# Antibody variants against a Cellulosilyticum IS3/IS911 family transposase

Target, a transposase IS3/IS911 family protein from Cellulosilyticum: MYNKYSEQMKEETAIYILESGKSITIASKELEINVNTACRWINKYKKKHGIISNENKPASSDEMQDKIKDLEKQLKARDREITHHKKQLENEQEKVEILKKSLLIFMEPHA

Starting antibody Fv, numbered sequentially along each chain: VH: QVQLQQPGSELVRPGASVKLSCKASGYSDGAFFAHWVKQRPGQGLEWIGNIFSFYTQINYNEKFKRKATLTVDTSSNTAYMELSSLTSEDSAVYFCTVAVFYYWGQGTSVTVSS VL: DVVMTQTPLSLPVSLGDQASISCRSSQSLSDSDGNASIHWYLQKPGQSPKLLIYKVSNRVSGVPDRFSGSGSGTDFTLKISRVEAEDLGVYFCSQIINFIATFGGGTKLEIK

Predicted complex (target, then binder):
């Protein structure tokens, strides 16, 4: 009795996390469930229903090439974001230096 | 393992309501979740909404929020969708589906005719 | 409010051809790990949709390896390396963000 109810709860939770469209880390934290436990429940669900992750199947040559292309595209996009954020950070650091110099003028407000 | 049973067809009049059922077998008692999907003849799939009975959560596609009402009877493992104020635009096949769209019912063909 | 734009709407092929079907979303579907809740289906006439690819690239058990999925961000692709007669039908993609699902408009794979 407990095992049957407990297994259904685990399956429902796995489905809920999968249907959330959130990372397992975020979803499990919101549900107050240990992420490793949530991973086990999701993997059990996938096995039970014949859903197989790519990590368990040998990839075809075409799949590997497509995956490499996607990763290269992501790398280029992240490089552009890093460059943009570095420039933004430099600009904000310059603003902070200006404000520090200006603050010395106003260190004695209305005492 | 999981099977979803839906009635084959429903004939209804404009302005009426219809309540579609989706009975799951191969599940344990006590909890049920389902998605509902609309397909007009020769058209694509439209997601209507989902219901998670254990988490007491219902989510609707905004387009269907005033058209569809989702409920679940956990004692019979049956999901229901009620469609209100029926028009010819509601004539379609309505599927229930579970498990990240892996298990699908055969669909209920709803015909709204004057 | 995620819109899934699927192209082409009709894809005529000869048996043995490669087929490529695209889905583009109105917003990024990739999470911090590069995974997205986008799935691919085949629907044959008079039948319910059948799940082929789960979460971008994972083939469901029993799906031939001539089917492959790829993509990230807003652009996702389903490829069939050598089309067989049993592959004909209408292909759909779907996505899920915050429990809200959206389907693409469909691509009819048919004989030239």
């Amino acid at each position: 009795m407990y095992n049957k109810y407990s297994e259904q709860m685990k399956e429902e939770t796995a489905i809920y996390i999968l249907e959330s469209g959130k990372s397992i880390t975020i979803a499990s934290k919101e549900l107050e469930i240990n992420v490793n436990t949530a991973c086990r429940w999701i993997n059990k669900y996938k096995k039970k229903h014949g859903i197989i992750s790519n990590e368990n199947k040998p990839a075809s040559s075409d799949e590997m090439q497509d995956k490499i292309k996607d990763l290269e595209k992501q790398l280029k996009a992240r490089d552009r974001e890093i460059t943009h954020h570095k420039k933004q950070l430099e600009n904000e650091q310059e603003k902070v230096e200006i404000l520090k110099k200006s603050l010395l003028i106003f260190m004695e407000p209305h005492a | 393992q999981v099977q979803l049973q839906q009635p084959g067809s429903e004939l209804v009049r404009p302005g009426a309501s219809v309540k579609l059922s989706c009975k799951a077998s191969g599940y344990s008692d006590g909890a049920f979740f389902a998605h509902w999907v609309k397909q007009r003849p020769g058209q694509g799939l439209e997601w209507i909404g989902n219901i998670f009975s254990f988490y007491t959560q219902i989510n609707y596609n905004e387009k269907f929020k005033r058209k569809a009402t989702l409920t679940v009877d956990t004692s019979s493992n049956t999901a229901y969708m009620e469609l209100s104020s029926l028009t010819s635009e509601d004539s379609a096949v309505y599927f229930c589906t579970v498990a990240v769209f892996y298990y699908w019912g055969q669909g209920t063909s709803v015909t709204v005719s004057s | 409010d995620v819109v899934m734009t699927q192209t082409p709407l009709s894809l005529p092929v000869s048996l043995g051809d490669q087929a490529s079907i695209s889905c583009r979303s109105s917003q990024s579907l990739s999470d911090s790990d590069g995974n997205a809740s986008i799935h691919w289906y085949l629907q044959k006439p008079g039948q319910s949709p059948k799940l082929l690819i789960y979460k971008v690239s994972n083939r469901v058990s029993g799906v031939p390896d001539r089917f492959s999925g790829s993509g990230s961000g807003t652009d996702f692709t389903l490829k069939i390396s050598r089309v067989e007669a049993e592959d004909l039908g209408v292909y759909f993609c779907s996505q899920i963000i915050n429990f809200i699902a959206t389907f693409g408009g469909g691509t009819k794979l048919e004989i030239k």

All structures and outcomes here are computed predictions, plausible but untested by experiment.

## Heavy Asp29→Leu + light Asn58→Thr + light Arg59→Glu + light Asn98→Ser

Heavy Asp29 and light Asn98 hydrogen-bond through their backbones to target Gln8 and Ser20, respectively. In CDR-L2, Asn58 rests against target Ser53, while Arg59 forms a salt bridge with target Glu63 and lies near target Lys57.

This mutant should bind far less avidly than the starting design, which remains the current lead. No reliable pose emerges. A glutamate facing target Glu63 could turn attraction into repulsion, but any of the replacements may be responsible.

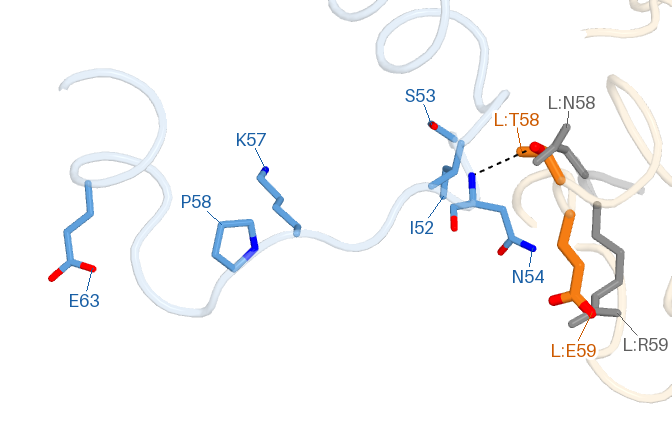
Light Asn58→Thr and Arg59→Glu near target Ser53, Lys57 and Glu63, with old side chains gray, new ones orange and target residues blue. The close-ups each come from a single predicted structure, whose polar contacts are dashed; only those that persist from model to model count as bonds in the text.

## Light Asn58→Asp

Here the light residue resting on target Ser53 changes alone, from amide to acid.

Summary for Asn58→Asp: a neutral change in predicted binding, and it is not kept. The aspartate only grazes target Asn54, suggesting that the Ser53 contact matters little here.

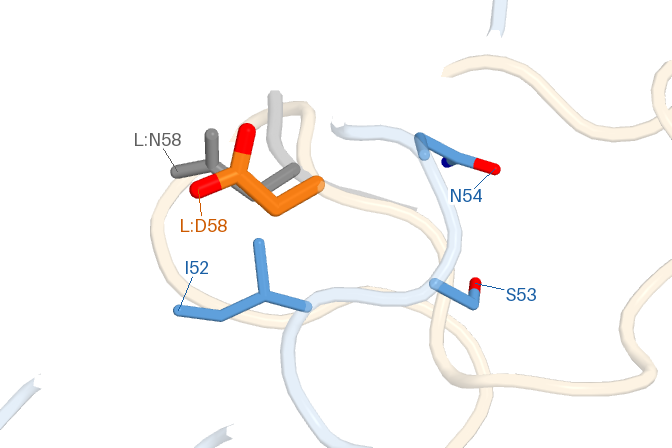
Light Asn58→Asp beside target Ile52, Ser53 and Asn54.

## Heavy Phe32→Tyr + heavy Tyr55→Asn

Phe32 in CDR-H1 brushes target Glu12. Tyr55 in CDR-H2 hydrogen-bonds to target Thr13 and packs against it, Tyr16 and Leu31.

Benchmarked against the current lead, this variant ranks about equally for predicted binding and is set aside. Tyr32 grazes target Ile15, and Asn55 has no lasting contact. The antibody shifts, losing contacts with target Met9, Tyr16 and Tyr45, while heavy Tyr27 reaches target His49 and heavy Ser28 bonds to target Lys48. These gains may offset the losses.

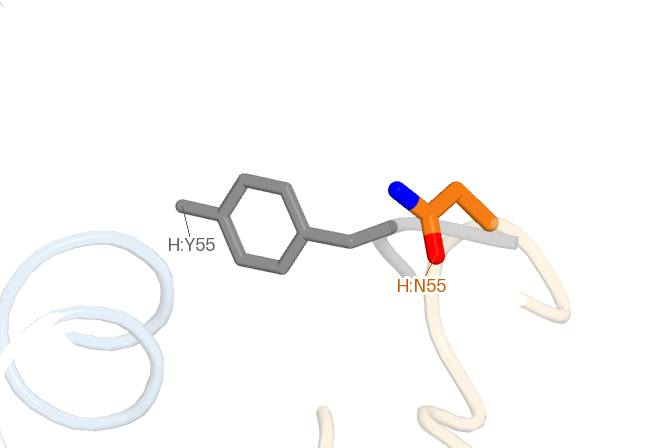
Heavy Tyr55→Asn, with the old binder superposed on the new pose and no target residue near enough to draw.

## Heavy Phe32→Val + light Tyr54→Met

Heavy Phe32 has only its faint contact with target Glu12. Light Tyr54, a framework residue, lies against target Lys46 and Ile51.

Note on this pair: predicted binding stays put, as does the lead. Val32 skims target Gln8 and Glu12, and Met54 retains Ile51 but not Lys46. A long hydrophobic side chain seems an adequate substitute for the ring.

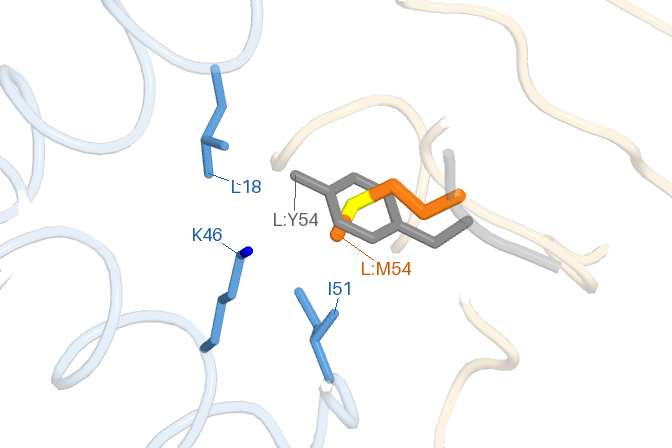
Light Tyr54→Met among target Leu18, Lys46 and Ile51.

## Heavy Tyr102→Met + heavy Tyr103→Val + light Ser32→Ile + light Val60→Ser

Both CDR-H3 tyrosines pack against target His49 and hydrogen-bond to it, Tyr102 to its backbone. Light Ser32 and Val60 just reach target Arg78 and Gly50, respectively.

This mutant should bind about as well as the current lead, and it is not adopted. In a shifted pose, Met102 meets target Ile51, while Val103, Ile32 and Ser60 only brush target His49, Ile26 and Gly50, respectively. Heavy Val2 now covers His49 and the heavy Gly26 backbone bonds to target Lys48, perhaps compensating for the tyrosines.

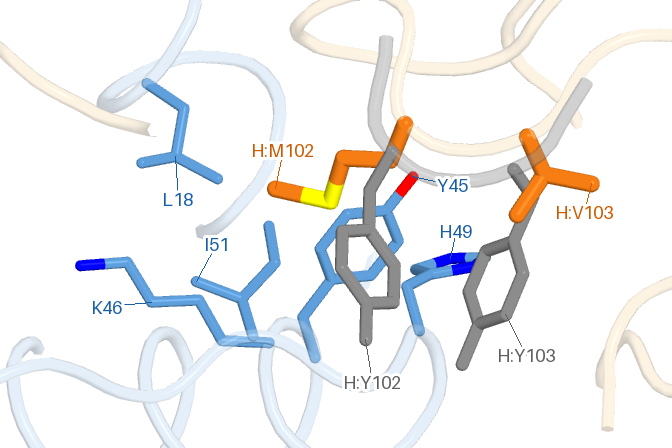
Heavy Tyr102→Met and Tyr103→Val near target Tyr45, His49 and Ile51.

## Heavy Phe32→Leu + heavy Tyr55→Phe

Phe32 sits at the edge of target Glu12. Tyr55, bonded to target Thr13, keeps its ring but gives up its hydroxyl.

Summary for this pair: a predicted setback, with no dependable pose, so the lead stands. Losing the Thr13 bond is an incomplete explanation, since the Asn55 variant loses it without penalty. A wholly nonpolar ring may suit the site poorly, or Leu32 may disturb its loop.

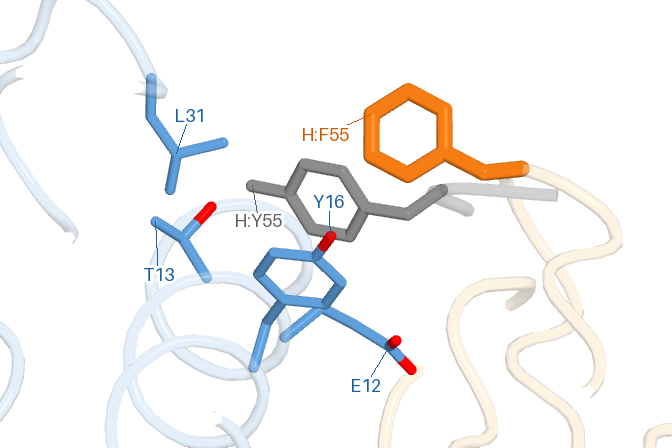
Heavy Tyr55→Phe, overlaid on the earlier design's pose, near target Glu12, Thr13, Tyr16 and Leu31.

## Heavy Ala99→Val + light Val60→Ile

Heavy Ala99 in CDR-H3 packs on target Tyr45 and bonds to it through its backbone. Light Val60 grazes target Gly50. Both replacements add hydrophobic bulk.

Against the current lead, this variant ranks higher for predicted binding and becomes the new lead. Val99 merely brushes target Glu19, and Ile60 has no persistent contact. Elsewhere, the heavy Gly30 backbone bonds to target Gln8, heavy Phe54 packs on Gln8, and light Asp31 meets target Ser23. The benefit may be indirect, through how the loops sit.

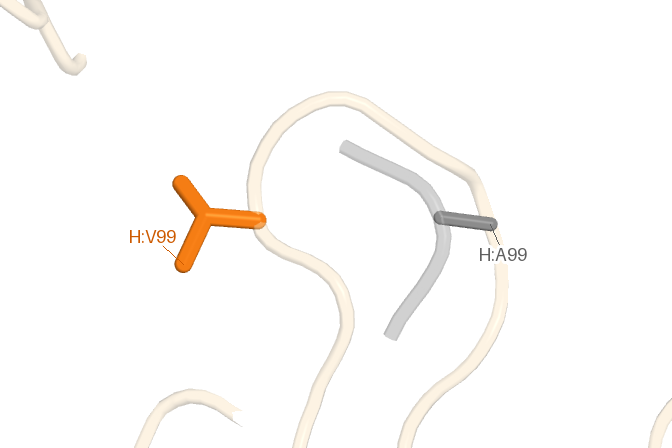
Heavy Ala99→Val, with the old binder superposed on the new pose and no target residue within drawing range.

## Heavy Phe101→Tyr + light Ile96→Leu

Heavy Phe101 makes no stable target contact. In the current lead, light Ile96 of CDR-L3 rests on target Gly21.

Note on this pair: predicted binding goes down, and neither replacement is kept. Leu96 spreads across target Glu19, Ser20 and Gly21, and Tyr101 grazes Glu19, but heavy Gly30 and Phe54 lose target Gln8. Extra contact around Glu19 may come at the expense of the fit elsewhere.

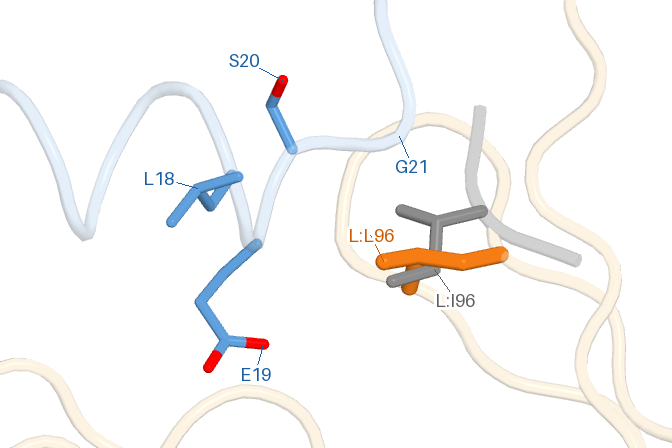
Light Ile96→Leu beside target Leu18, Glu19, Ser20 and Gly21.

## Heavy Ser28→His + heavy Tyr55→Leu + light Tyr54→Gly + light Phe99→Ile

Heavy Ser28 skims target Glu11 and Glu12, heavy Tyr55 holds target Thr13, Tyr16 and Leu31, and light Tyr54 lies on target Lys46. Light Phe99 covers target Tyr16, Glu19 and Ser20, with a backbone bond to Ser20.

This mutant should bind far less avidly than the current lead and is dropped. It has no credible pose. Stripping aromatic rings from separate patches probably costs too much packing, though the individual effects are unresolved.

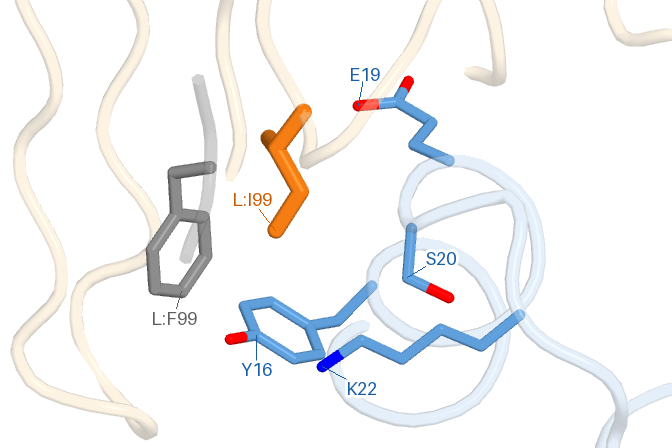
Light Phe99→Ile near target Tyr16, Glu19, Ser20 and Lys22.

## Heavy Asp29→Tyr + heavy Phe101→Tyr

Asp29 now only brushes target Gln8, and Phe101 has no regular target partner.

Summary for this pair: a large predicted setback, with no trustworthy pose, leaving the lead unchanged. Such sparse contacts do not explain it. Both positions also change in earlier unfavorable variants, so they may support loop shape, but neither is tested alone.

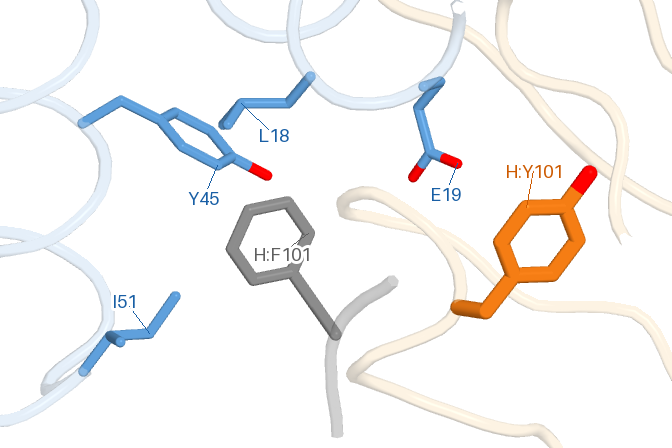
Heavy Phe101→Tyr, overlaid on the earlier design's pose, near target Leu18, Glu19, Tyr45 and Ile51.

## Heavy Val100→Leu + heavy Tyr102→Leu

In CDR-H3, Val100 packs against target Leu18 and Glu19, while Tyr102 no longer has a steady contact.

Benchmarked against the current lead, this variant ranks higher for predicted binding and takes its place. Leu100 keeps that packing and adds a backbone bond to Glu19, and Leu102 reaches target Ile51. Heavy Phe52 moves from Glu19 to target Glu12 and Ile15, and light Asp33 bonds to target Thr25. Heavy His35 loses its packing on Glu19, and heavy Gly30 its bond to target Gln8. The leucines plausibly suit the hydrophobic surface of Leu18 and Ile51.

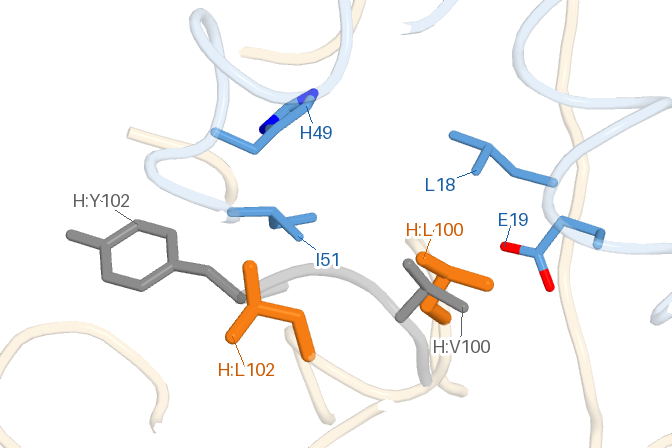
Heavy Val100→Leu and Tyr102→Leu beside target Leu18, Glu19, His49 and Ile51.

## Light Ser30→Leu

Ser30 in CDR-L1 has no sustained contact with the target.

Note on Ser30→Leu: predicted binding goes up, and the replacement is carried forward. Leu30 does not engage the target either, but its neighbors do. Light Asp33 bonds to the target Thr25 backbone, the light Gly34 backbone bonds to target Asn56, and light Asn35 packs on target Glu55. The leucine probably steadies CDR-L1 in a useful shape.

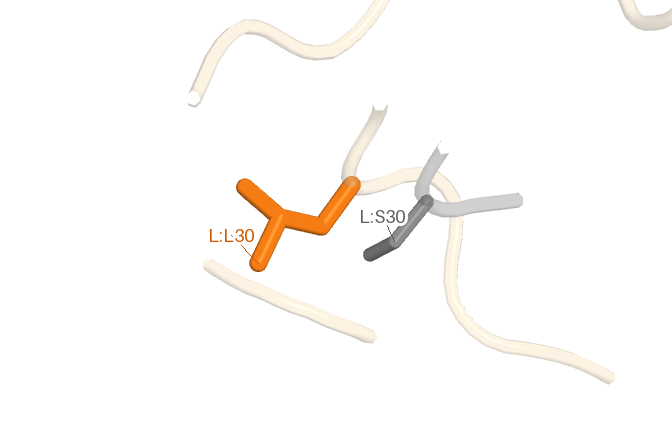
Light Ser30→Leu, with no target residue close enough to appear.

## Light Ser61→Thr

Ser61 in CDR-L2 rests on target Gly50, and their backbones share a hydrogen bond.

The Ser61→Thr mutant should bind much as the current lead does, and serine stays. Thr61 also bonds to the Gly50 backbone, so either small hydroxyl residue appears to serve.

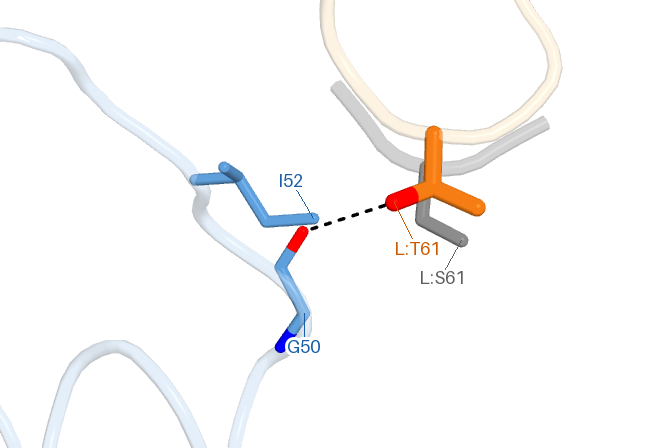
Light Ser61→Thr near target Gly50 and Ile52.

## Heavy Ala31→Leu + light Tyr54→Asn

Heavy Ala31 in CDR-H1 sits against target Glu12. Light Tyr54 now spans target Lys46, Ile51 and Ser53.

Summary for this pair: a predicted setback, so both are discarded. The pose moves, Leu31 finds no stable partner, and Asn54 scarcely reaches Ile51. Light Gly34 and Asn35 lose their hold on target Glu55 and Asn56. Asparagine probably cannot supply the packing of tyrosine or methionine, and leucine may fit poorly beside Glu12.

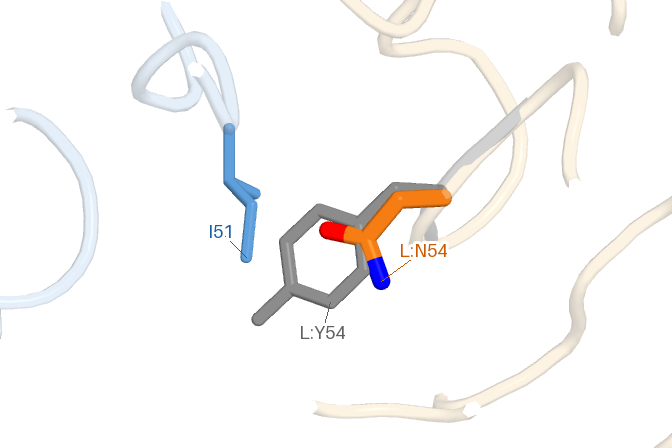
Light Tyr54→Asn near target Ile51, with the old binder superposed on the new pose.

## Heavy Ala31→Thr + heavy Phe54→Pro + light Arg59→Tyr + light Ile96→Asn

Heavy Ala31 touches target Glu12, and heavy Phe54 covers target Gln8, Met9 and Glu12. Light Arg59, now without its salt bridge, grazes target Ile52, while light Ile96 rests on target Gly21.

Compared with the current lead, this variant ranks higher for predicted binding, and all its replacements are kept. Thr31 adds a hydrogen bond to Glu12, Tyr59 pairs backbones with Ile52, and Asn96 bonds to the target Glu19 backbone. Pro54 has no lasting contact. Heavy Tyr55 leaves target Thr13 and Tyr16 to bond with Glu12, light Asn58 meets target Asn54, and heavy Leu102 loses target Ile51. The new polar bonds may outweigh the lost packing, though no single replacement can be credited.

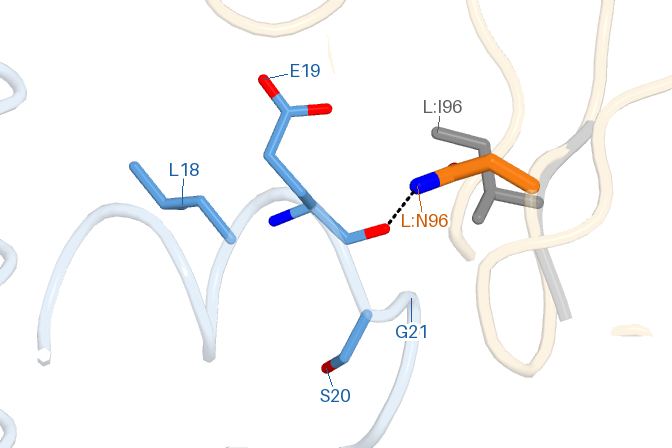
Light Ile96→Asn beside target Leu18, Glu19, Ser20 and Gly21.

## The resulting design and the target's preferences

This last variant is the best overall, with a confidently modelled interface and far better predicted binding than the start. It carries heavy Thr31, Pro54, Val99, Leu100 and Leu102, and light Leu30, Tyr59, Ile60 and Asn96.

Final sequence: VH: QVQLQQPGSELVRPGASVKLSCKASGYSDGTFFAHWVKQRPGQGLEWIGNIFSPYTQINYNEKFKRKATLTVDTSSNTAYMELSSLTSEDSAVYFCTVVLFLYWGQGTSVTVSS VL: DVVMTQTPLSLPVSLGDQASISCRSSQSLLDSDGNASIHWYLQKPGQSPKLLIYKVSNYISGVPDRFSGSGSGTDFTLKISRVEAEDLGVYFCSQNINFIATFGGGTKLEIK

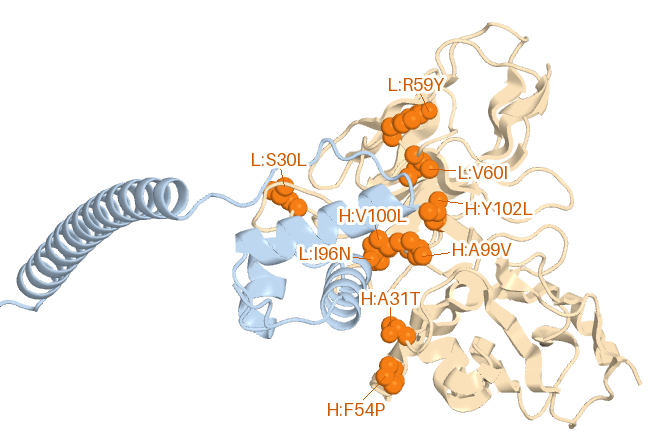
The whole final complex, with the target pale blue, the binder pale orange and side chains that differ from the start as orange spheres.

Along the target helix from Glu11 to Ser20, the predictions favor hydrogen-bond donors for the glutamates: heavy Ser28 for Glu11, heavy Thr31 and Tyr55 for Glu12, and heavy His35, the heavy Leu100 backbone and light Asn96 for Glu19. Target Ile15, Tyr16 and Leu18 take aromatic or aliphatic cover from heavy Phe33, Phe52 and Leu100 and light Phe99.

Around target Tyr45, His49 and Ile51, they favor hydrophobic packing from heavy Val99, Leu102 and Tyr103 and light Ile60, with a large side chain, tyrosine or methionine, at light 54. The target's loops take mostly polar partners. Light Ser32 and Asp33 bond along target Ser23 to Thr25, light Ser61 and Tyr59 pair with the target Gly50 and Ile52 backbones, and light Asn35, Lys55 and Asn58 engage target Asn54 to Asn56. Light Leu30 appears to help from outside the interface.

The predictions disfavor variants with a small residue at light 54, a bulky one at heavy 29, tyrosine at heavy 101, phenylalanine or leucine at heavy 55, leucine at heavy 31 or light 96, or glutamate at light 59. Each appears only alongside other replacements, so these cautions are tentative.